Q: The target is small ribosomal subunit protein uS8 from Ureaplasma parvum serovar 3: MYLDPIAELITKINNGRKAHKAEVSFATSKLKTAILELLVKEGYIKSYDIRPTENNKSETVVKLKYKNQTTSSINGFKQISKPGLRIYSTHLNLPKVLNGLGIAIITTSKGVMSDKQARKENVGGEVIAYVW

The starting binder is an antibody Fv: VH: QVQLVQSGAEVKKPGASVKVSCKASGYSFTNYYMHWVRQAPGQGLEWMGRIYPYDGKTKYAPRLQDRVTMTRDTSTSTVYMELSSLRSEDTAVYYCARAHFNVIDYWGQGTTVTVSS VL: DVVMTQSPLSLPVTLGQPASISCKSSQSLVASDGFNELNWFQQRPGQSPRRLIYWAEYRDSGVPDRFSGSGSGTDFTLKISRVEAEDVGVYYCMQDQHDPYTFGQGTRLEIK

Predicted starting complex, target first:
């Protein structure tokens, strides 16, 4: 059940990487796509493609990235802000994940970006997730 | 560096109210949920509720919902818990506790509230 | 409410020996992202609780590596590989997947 589109994205990537799958897929959305762009840029996934499906909908296929045959490029991917427990941060108080070895995914007025980019652009927002 | 400093011990009569404060320092007060947990003498821990200092929204344990109120003052980085209509079974140590990444990680020193006639 | 059941409730241990504490929940603690929302706290005599483990297996900063957590779903375990005198106290598991948050009854660890 897709109670939260961000939870869907995170769960499918976590389940896929733990099962050593080459790909995972889920319904397309603008927010999911923005998150995936950041994950590609930061080297956590190989790529993603969007393909049309029935009923004027789209499906996103994510190609998972592995450091070797058994080790995922993602060590952890944790949802932070969720329904009933939203988490916000100002640009002055943005968190660092594992002393900078991972990233926080932030939705801001200027788009979805990492904690590092949000600090540079002096914006805060909702802390969606940590990936490391 | 994180510090949660609570107000001093209180002695109250049944039917009264108590308001315990918890002053936070060493971190960004509004970014982290603050929880209240109590411990009756010789007993385990009971979660009372939480407040998000960013917007002041609260969630209370159903058992206490009618008697507990949590508030915050962002200018002083302080959270308050008020428990009304006190009974002898409310005698306990009351802790504030910060949640980091939605997980309780840091606890105040505790405030003893004694309810006796 | 999610019921958290710890066993044993009293755990006398010889110094230097291992200790193991079980925590079982009445409902799954798996969050939508696949993490187990299960925490372990230590309360030494006369002190506030201190976090040991979060997300079932992640050791908090400053916690000795003789402490480890494991388990998933509804069954969780805290292990101490070699008990030291400073480990005396009460250990609580707590779930934060479901409101209201609930704690186990506590396990009192004592040196025999």
């Amino acid at each position: 059940m897709y109670l939260d589109p961000i939870a869907e994205l995170i769960t499918k990537i976590n389940n896929g990487r733990k099962a050593h799958k080459a790909e995972v897929s889920f319904a397309t959305s603008k927010l999911k796509t923005a998150i995936l762009e950041l994950l590609v840029k930061e080297g956590y996934i190989k790529s993603y493609d969007i393909r049309p499906t029935e009923n004027n909908k789209s499906e996103t296929v994510v190609k998972l990235k592995y450091k070797n045959q058994t080790t995922s490029s993602i060590n952890g991917f944790k949802q932070i802000s969720k329904p009933g427990l939203r988490i916000y941060s100002t640009h002055l108080n943005l968190p660092k994940v594992l002393n900078g070895l991972g990233i926080a995914i932030i939705t801001t007025s200027k788009g979805v970006m990492s904690d590092k980019q949000a600090r540079k652009e002096n914006v805060g927002g909702e802390v969606i997730a940590y990936v490391w | 560096q994180v510090q949660l400093v609570q107000s001093g011990a209180e002695v109250k009569k049944p039917g009264a109210s108590v308001k315990v404060s918890c002053k936070a320092s060493g971190y960004s007060f509004t970014n982290y949920y603050m929880h209240w947990v109590r411990q009756a003498p010789g007993q385990g821990l009971e979660w009372m509720g939480r407040i998000y200092p960013y917007d002041g929204k609260t969630k209370y344990a159903p058992r206490l919902q009618d008697r507990v109120t949590m508030t915050r003052d962002t200018s002083t980085s302080t959270v308050y818990m008020e428990l009304s209509s006190l009974r002898s079974e409310d005698t306990a140590v009351y802790y504030c506790a910060r949640a980091h990444f939605n997980v309780i990680d840091y606890w105040g020193q505790g405030t003893t509230v004694t309810v006796s006639s | 409410d999610v019921v958290m059941t710890q066993s044993p409730l009293s755990l006398p241990v010889t110094l230097g020996q291992p200790a193991s504490i079980s925590c079982k929940s009445s409902q799954s603690l798996v969050a939508s992202d696949g993490f187990n929302e299960l925490n372990w706290f230590q309360q030494r005599p006369g002190q506030s609780p201190r976090r040991l483990i979060y997300w079932a297996e992640y050791r908090d900063s400053g916690v000795p590596d003789r402490f480890s957590g494991s388990g998933s779903g509804t069954d969780f375990t805290l292990k101490i590989s070699r008990v030291e005198a400073e480990d005396v106290g009460v250990y609580y598991c707590m779930q934060d997947q479901h409101d209201p948050y609930t704690f186990g009854q506590g396990t009192r660890l004592e040196i025999k």

Where do they meet?

A: The heavy chain covers target Leu85 through Ser89, plus Ile80, Asn93 and Tyr130. The light chain sets aromatic rings against target Trp132 and acidic side chains against Lys78 and Lys82, and reaches the helix carrying Thr11 and Asn14. Numbering is sequential along each chain, with no antibody scheme. All structures and outcomes here are model predictions, untested by experiment.

Q: With that design as the template, what do heavy-chain S28R and light-chain D33S do?

A: This mutant is predicted to bind far more weakly. In the template, heavy-chain Ser28 hydrogen-bonds to target Asn93, while light-chain Asp33, in CDR-L1, forms a salt bridge with target Lys78 and hydrogen bonds with Asn14 and Gln79. Serine lacks that charge, but the mutant cannot be placed reliably, so the cause is uncertain.

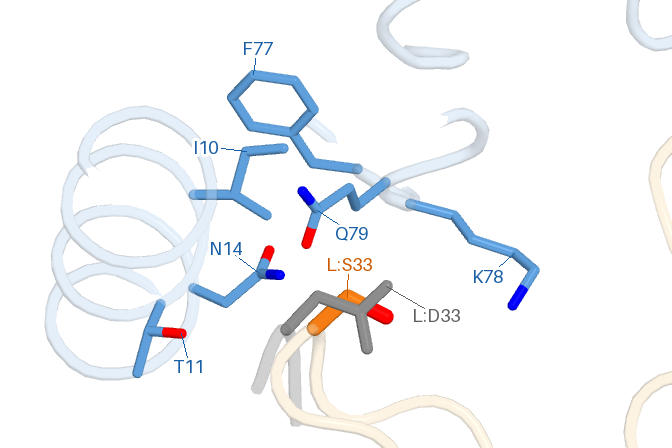
Light-chain D33S near target Asn14, Lys78 and Gln79, with the old side chain gray, the new one orange and target residues blue. The close-ups each come from a single predicted structure, whose polar contacts are dashed; some don't hold up in repeat predictions, and the text doesn't count them.

Q: What about heavy-chain Y33F with light-chain D33T?

A: The pair is expected to hurt badly. Heavy-chain Tyr33, in CDR-H1, rests on target Leu85 and Ile87 and hydrogen-bonds to the Arg86 backbone. Phenylalanine lacks its hydroxyl, and threonine lacks aspartate's charge. Either loss could matter, and no dependable structure shows which.

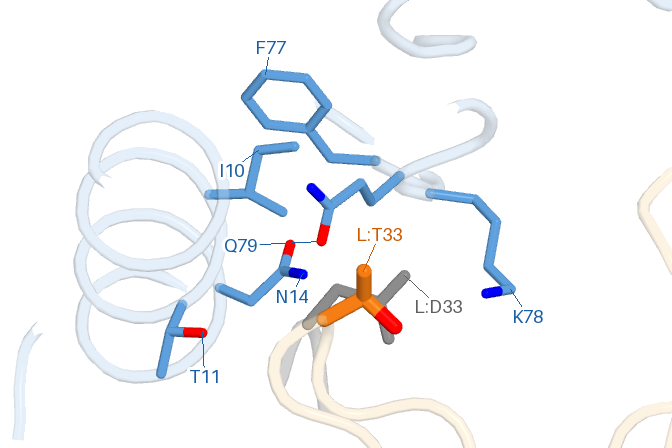
Light-chain D33T, overlaid on the template's pose, near target Asn14, Lys78 and Gln79.

Q: And heavy-chain R50A with light-chain Y58V?

A: They are predicted to destabilize the complex severely. Heavy-chain Arg50, in CDR-H2, lies against target Leu85, and light-chain Tyr58, in CDR-L2, against target Trp132. Smaller side chains plausibly leave these hydrophobic surfaces uncovered, though the mutant's arrangement is unresolved.

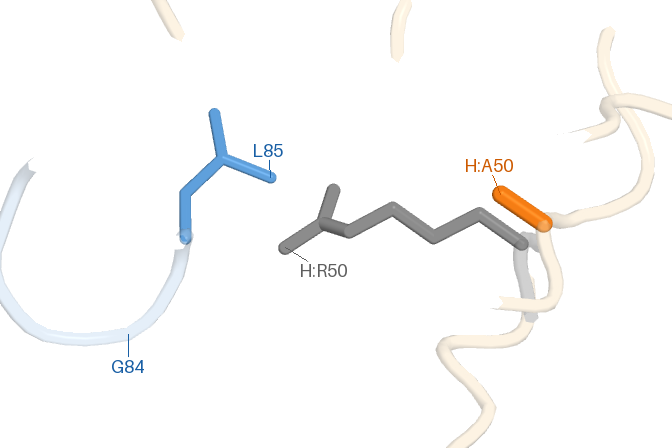
Heavy-chain R50A beside target Gly84 and Leu85.

Q: How do heavy-chain F101Y and light-chain D33N fare?

A: This mutant is predicted to bind much worse. Heavy-chain Phe101, in CDR-H3, contacts target Ile80 and Tyr130, where an added hydroxyl may fit poorly. Asparagine keeps aspartate's shape but cannot form a salt bridge with target Lys78. Without a trustworthy pose, both explanations remain guesses.

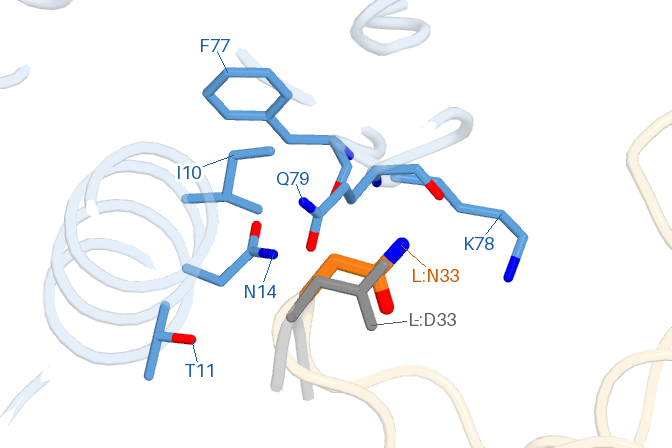
Light-chain D33N near target Asn14, Lys78 and Gln79.

Q: What happens with heavy-chain R50S and light-chain F35E?

A: Together they are expected to hurt greatly. Light-chain Phe35 nestles against target Phe77, Lys78 and Trp132, a largely aromatic patch that probably suits a ring better than a carboxylate. Serine may also be too short to replace heavy-chain Arg50 against target Leu85. The new contacts cannot be assigned with confidence.

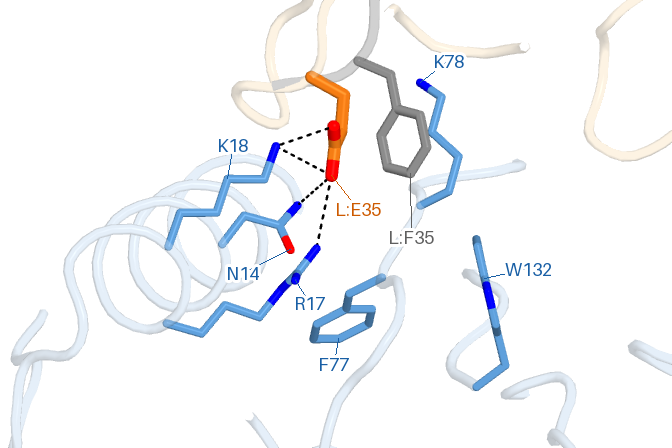
Light-chain F35E near target Phe77, Lys78 and Trp132.

Q: What does light-chain S32G do?

A: It is predicted to stabilize the complex, and this mutant becomes the template. Glycine keeps the backbone hydrogen bond to target Thr11 but gives up serine's bond to Gln79. Elsewhere, light-chain Trp55 gains contact with target Leu98. Glycine may let CDR-L1 settle more comfortably, although the contacts offer no clear explanation.

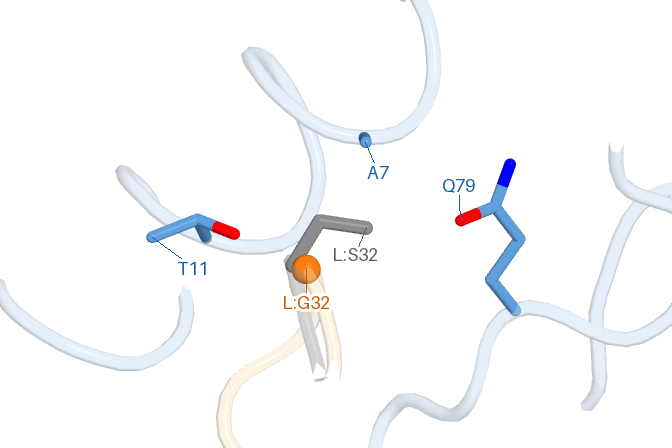
Light-chain S32G beside target Ala7, Thr11 and Gln79.

Q: And heavy-chain Y54Q?

A: The mutant is predicted to bind more weakly than the new template. This CDR-H2 tyrosine leans on target Tyr88, which glutamine only grazes. Heavy-chain Tyr52 also loses its packing against that ring, and light-chain Trp55 leaves target Leu98. In this setting, glutamine seems to offer little in exchange.

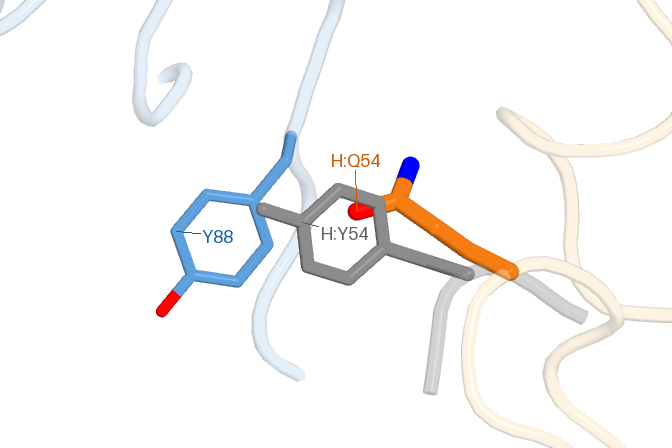
Heavy-chain Y54Q beside target Tyr88.

Q: What about heavy-chain N102G?

A: That substitution is expected to hurt. The CDR-H3 asparagine hydrogen-bonds to the target Ile80 backbone and touches Leu85, whereas glycine merely brushes Ile87. A short polar side chain appears useful for reaching the target's main chain here.

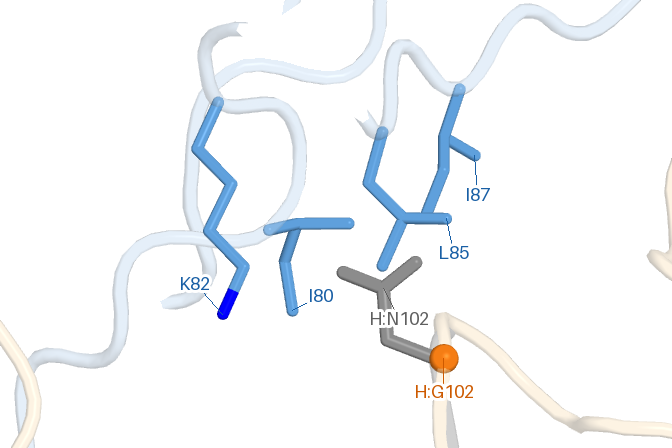
Heavy-chain N102G among target Ile80, Leu85 and Ile87.

Q: How does heavy-chain Y32Q fare?

A: It is predicted to destabilize the complex. The CDR-H1 tyrosine only skims target Leu92, and glutamine finds no lasting partner. Heavy-chain Ser28 gains a hydrogen bond to target Asn93, while light-chain Trp55 loses target Leu98. These small shifts do not readily explain the result.

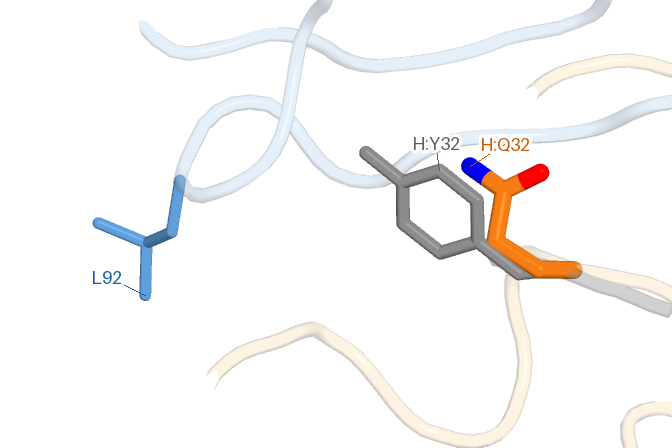
Heavy-chain Y32Q near target Leu92.

Q: And heavy-chain Y33I with light-chain W55L?

A: This mutant is predicted to bind far worse. Heavy-chain Tyr33 covers target Leu85 and Ile87, and light-chain Trp55 spans target Lys78, Leu98 and Trp132. No reliable pose emerges, but branched side chains probably cannot match those broad rings, and isoleucine has no hydroxyl to offer the target Arg86 backbone.

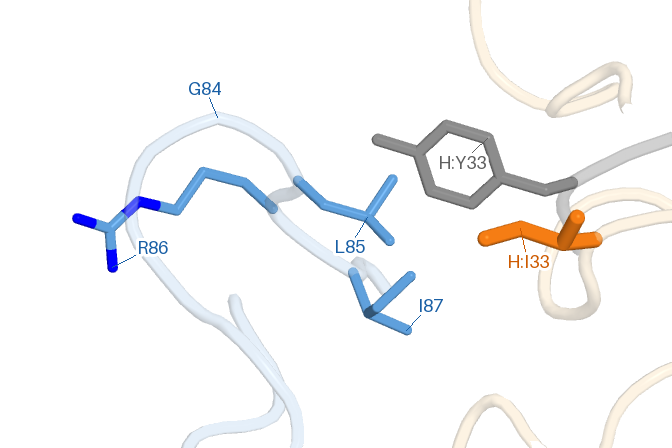
Heavy-chain Y33I near target Leu85, Arg86 and Ile87.

Q: What do light-chain E37D and D60G do?

A: They are predicted to destabilize the complex greatly. Light-chain Asp37 keeps glutamate's salt bridges to target Lys78 and Lys82, and light-chain Gly60 loses only a glancing contact with target Val97. Packing also disappears between heavy-chain Tyr52 and target Tyr88, and between light-chain Trp55 and target Leu98, although the heavy chain gains hydrogen bonds to target Asn93. The contacts leave the size of the drop unexplained.

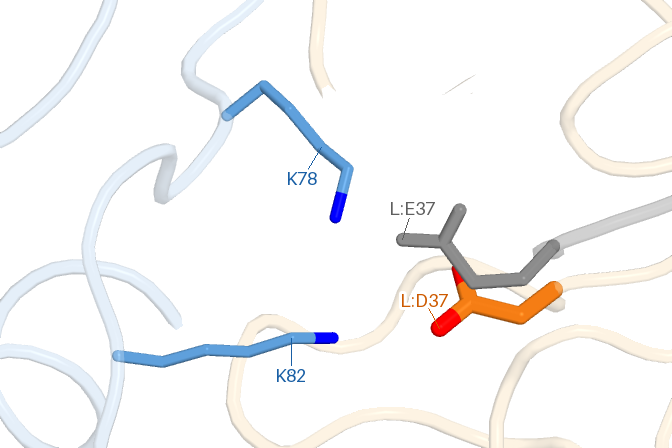
Light-chain E37D with target Lys78 and Lys82.

Q: What about heavy-chain Y32W together with Y54Q?

A: This mutant is predicted to bind more tightly and becomes the template. Heavy-chain Trp32 reaches target Ile87 and Pro95, where tyrosine only skims Leu92. Heavy-chain Gln54 trades ring packing for a hydrogen bond to the target Tyr88 backbone.

Nearby, heavy-chain Tyr52 gains contact with target Ile87 as heavy-chain Phe101 loses it. Heavy-chain Asn102 gains a bond to the target Leu85 backbone, and heavy-chain Tyr33 loses its bond to target Arg86. Since Y54Q alone is expected to hurt, tryptophan may either outweigh it or change how the glutamine sits.

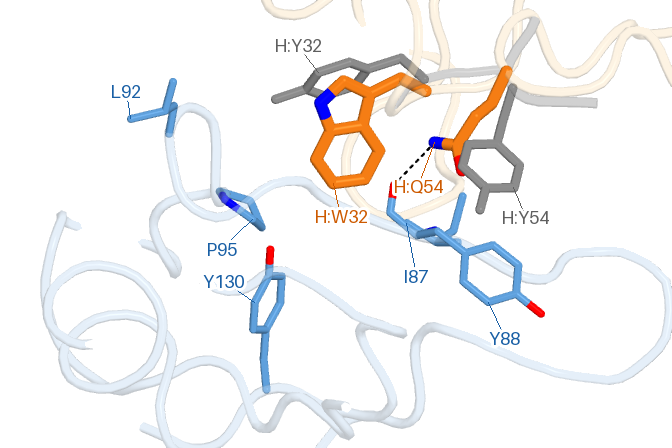
Heavy-chain Y32W and Y54Q near target Ile87, Tyr88 and Pro95.

Q: How about heavy-chain Y52N with light-chain Y101W?

A: The combination is expected to hurt severely. Heavy-chain Tyr52 presses on target Ile87 and hydrogen-bonds to the Tyr88 backbone, while light-chain Tyr101, in CDR-L3, hardly reaches target Leu85. Asparagine may be too short or tryptophan too bulky, but the mutant's placement is too uncertain to tell.

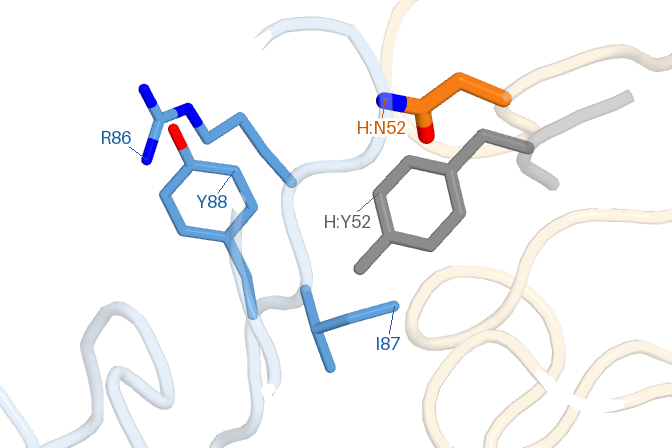
Heavy-chain Y52N beside target Arg86, Ile87 and Tyr88.

Q: And heavy-chain W32D with Y33W?

A: These substitutions are expected to help, and both enter the template. Heavy-chain Asp32 gives up the packing against target Ile87 and Pro95 and has no stable target partner. Compared with tyrosine, heavy-chain Trp33 keeps target Leu85, loses Ile87 and restores the hydrogen bond to the Arg86 backbone. That bond may contribute, but neither substitution can be credited alone.

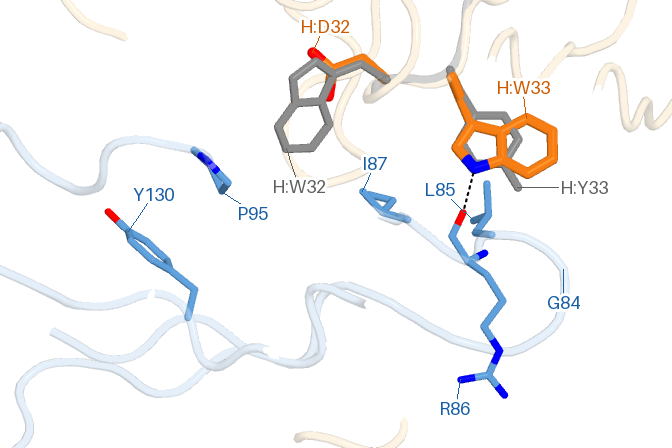
Heavy-chain W32D and Y33W near target Leu85, Arg86, Ile87 and Pro95.

Q: What do heavy-chain N31S and W33Y do?

A: The mutant is predicted to bind worse. Heavy-chain Asn31 rests against target Ser89 and hydrogen-bonds to it, whereas serine makes only faint contacts there. Heavy-chain Tyr33 keeps tryptophan's contacts with target Leu85 and Arg86. Heavy-chain Arg50 and Gln54 lose their bonds to the backbone of target Gly84 and Tyr88, suggesting that the pair loosens a wider network.

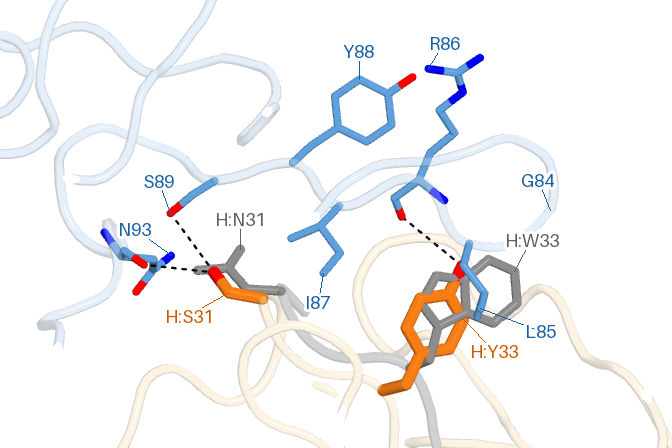
Heavy-chain N31S and W33Y near target Leu85, Arg86 and Ser89.

Q: Which design comes out best overall?

A: The template carrying light-chain S32G and heavy-chain Y32D, Y33W and Y54Q: VH: QVQLVQSGAEVKKPGASVKVSCKASGYSFTNDWMHWVRQAPGQGLEWMGRIYPQDGKTKYAPRLQDRVTMTRDTSTSTVYMELSSLRSEDTAVYYCARAHFNVIDYWGQGTTVTVSS VL: DVVMTQSPLSLPVTLGQPASISCKSSQSLVAGDGFNELNWFQQRPGQSPRRLIYWAEYRDSGVPDRFSGSGSGTDFTLKISRVEAEDVGVYYCMQDQHDPYTFGQGTRLEIK

It is predicted to bind far better than the starting design, with moderate confidence in the modelled interface.

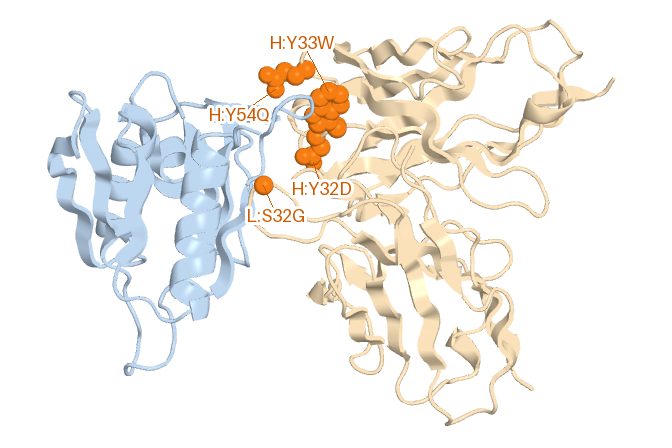
The final complex, with the target pale blue, the binder pale orange and side chains that differ from the start as orange spheres.

Q: What does this target want from a binder?

A: In the light chain, the predictions favor acidic Asp33 and Glu37 facing the target's lysines, aromatic Phe35, Trp55 and Tyr58 around target Trp132, and glycine at light-chain position 32 beside the target helix.

They favor large side chains on the target's hydrophobic patches: heavy-chain Trp33 and Arg50 on target Leu85, heavy-chain Tyr52 on target Ile87 and Tyr88, and heavy-chain Phe101 among target Ile80, Pro95, Val97 and Tyr130. Heavy-chain Asn31, Gln54 and Asn102 add hydrogen bonds, mostly to the target backbone. Heavy-chain positions 32 and 54 seem to depend on accompanying substitutions, so they are best judged in combination.

The predictions discourage removing the heavy-chain Asn102 side chain. They also disfavor neutralizing light-chain Asp33, shortening light-chain Glu37 or heavy-chain Arg50, and replacing the central aromatic rings with smaller groups, though those warnings all rest on paired substitutions.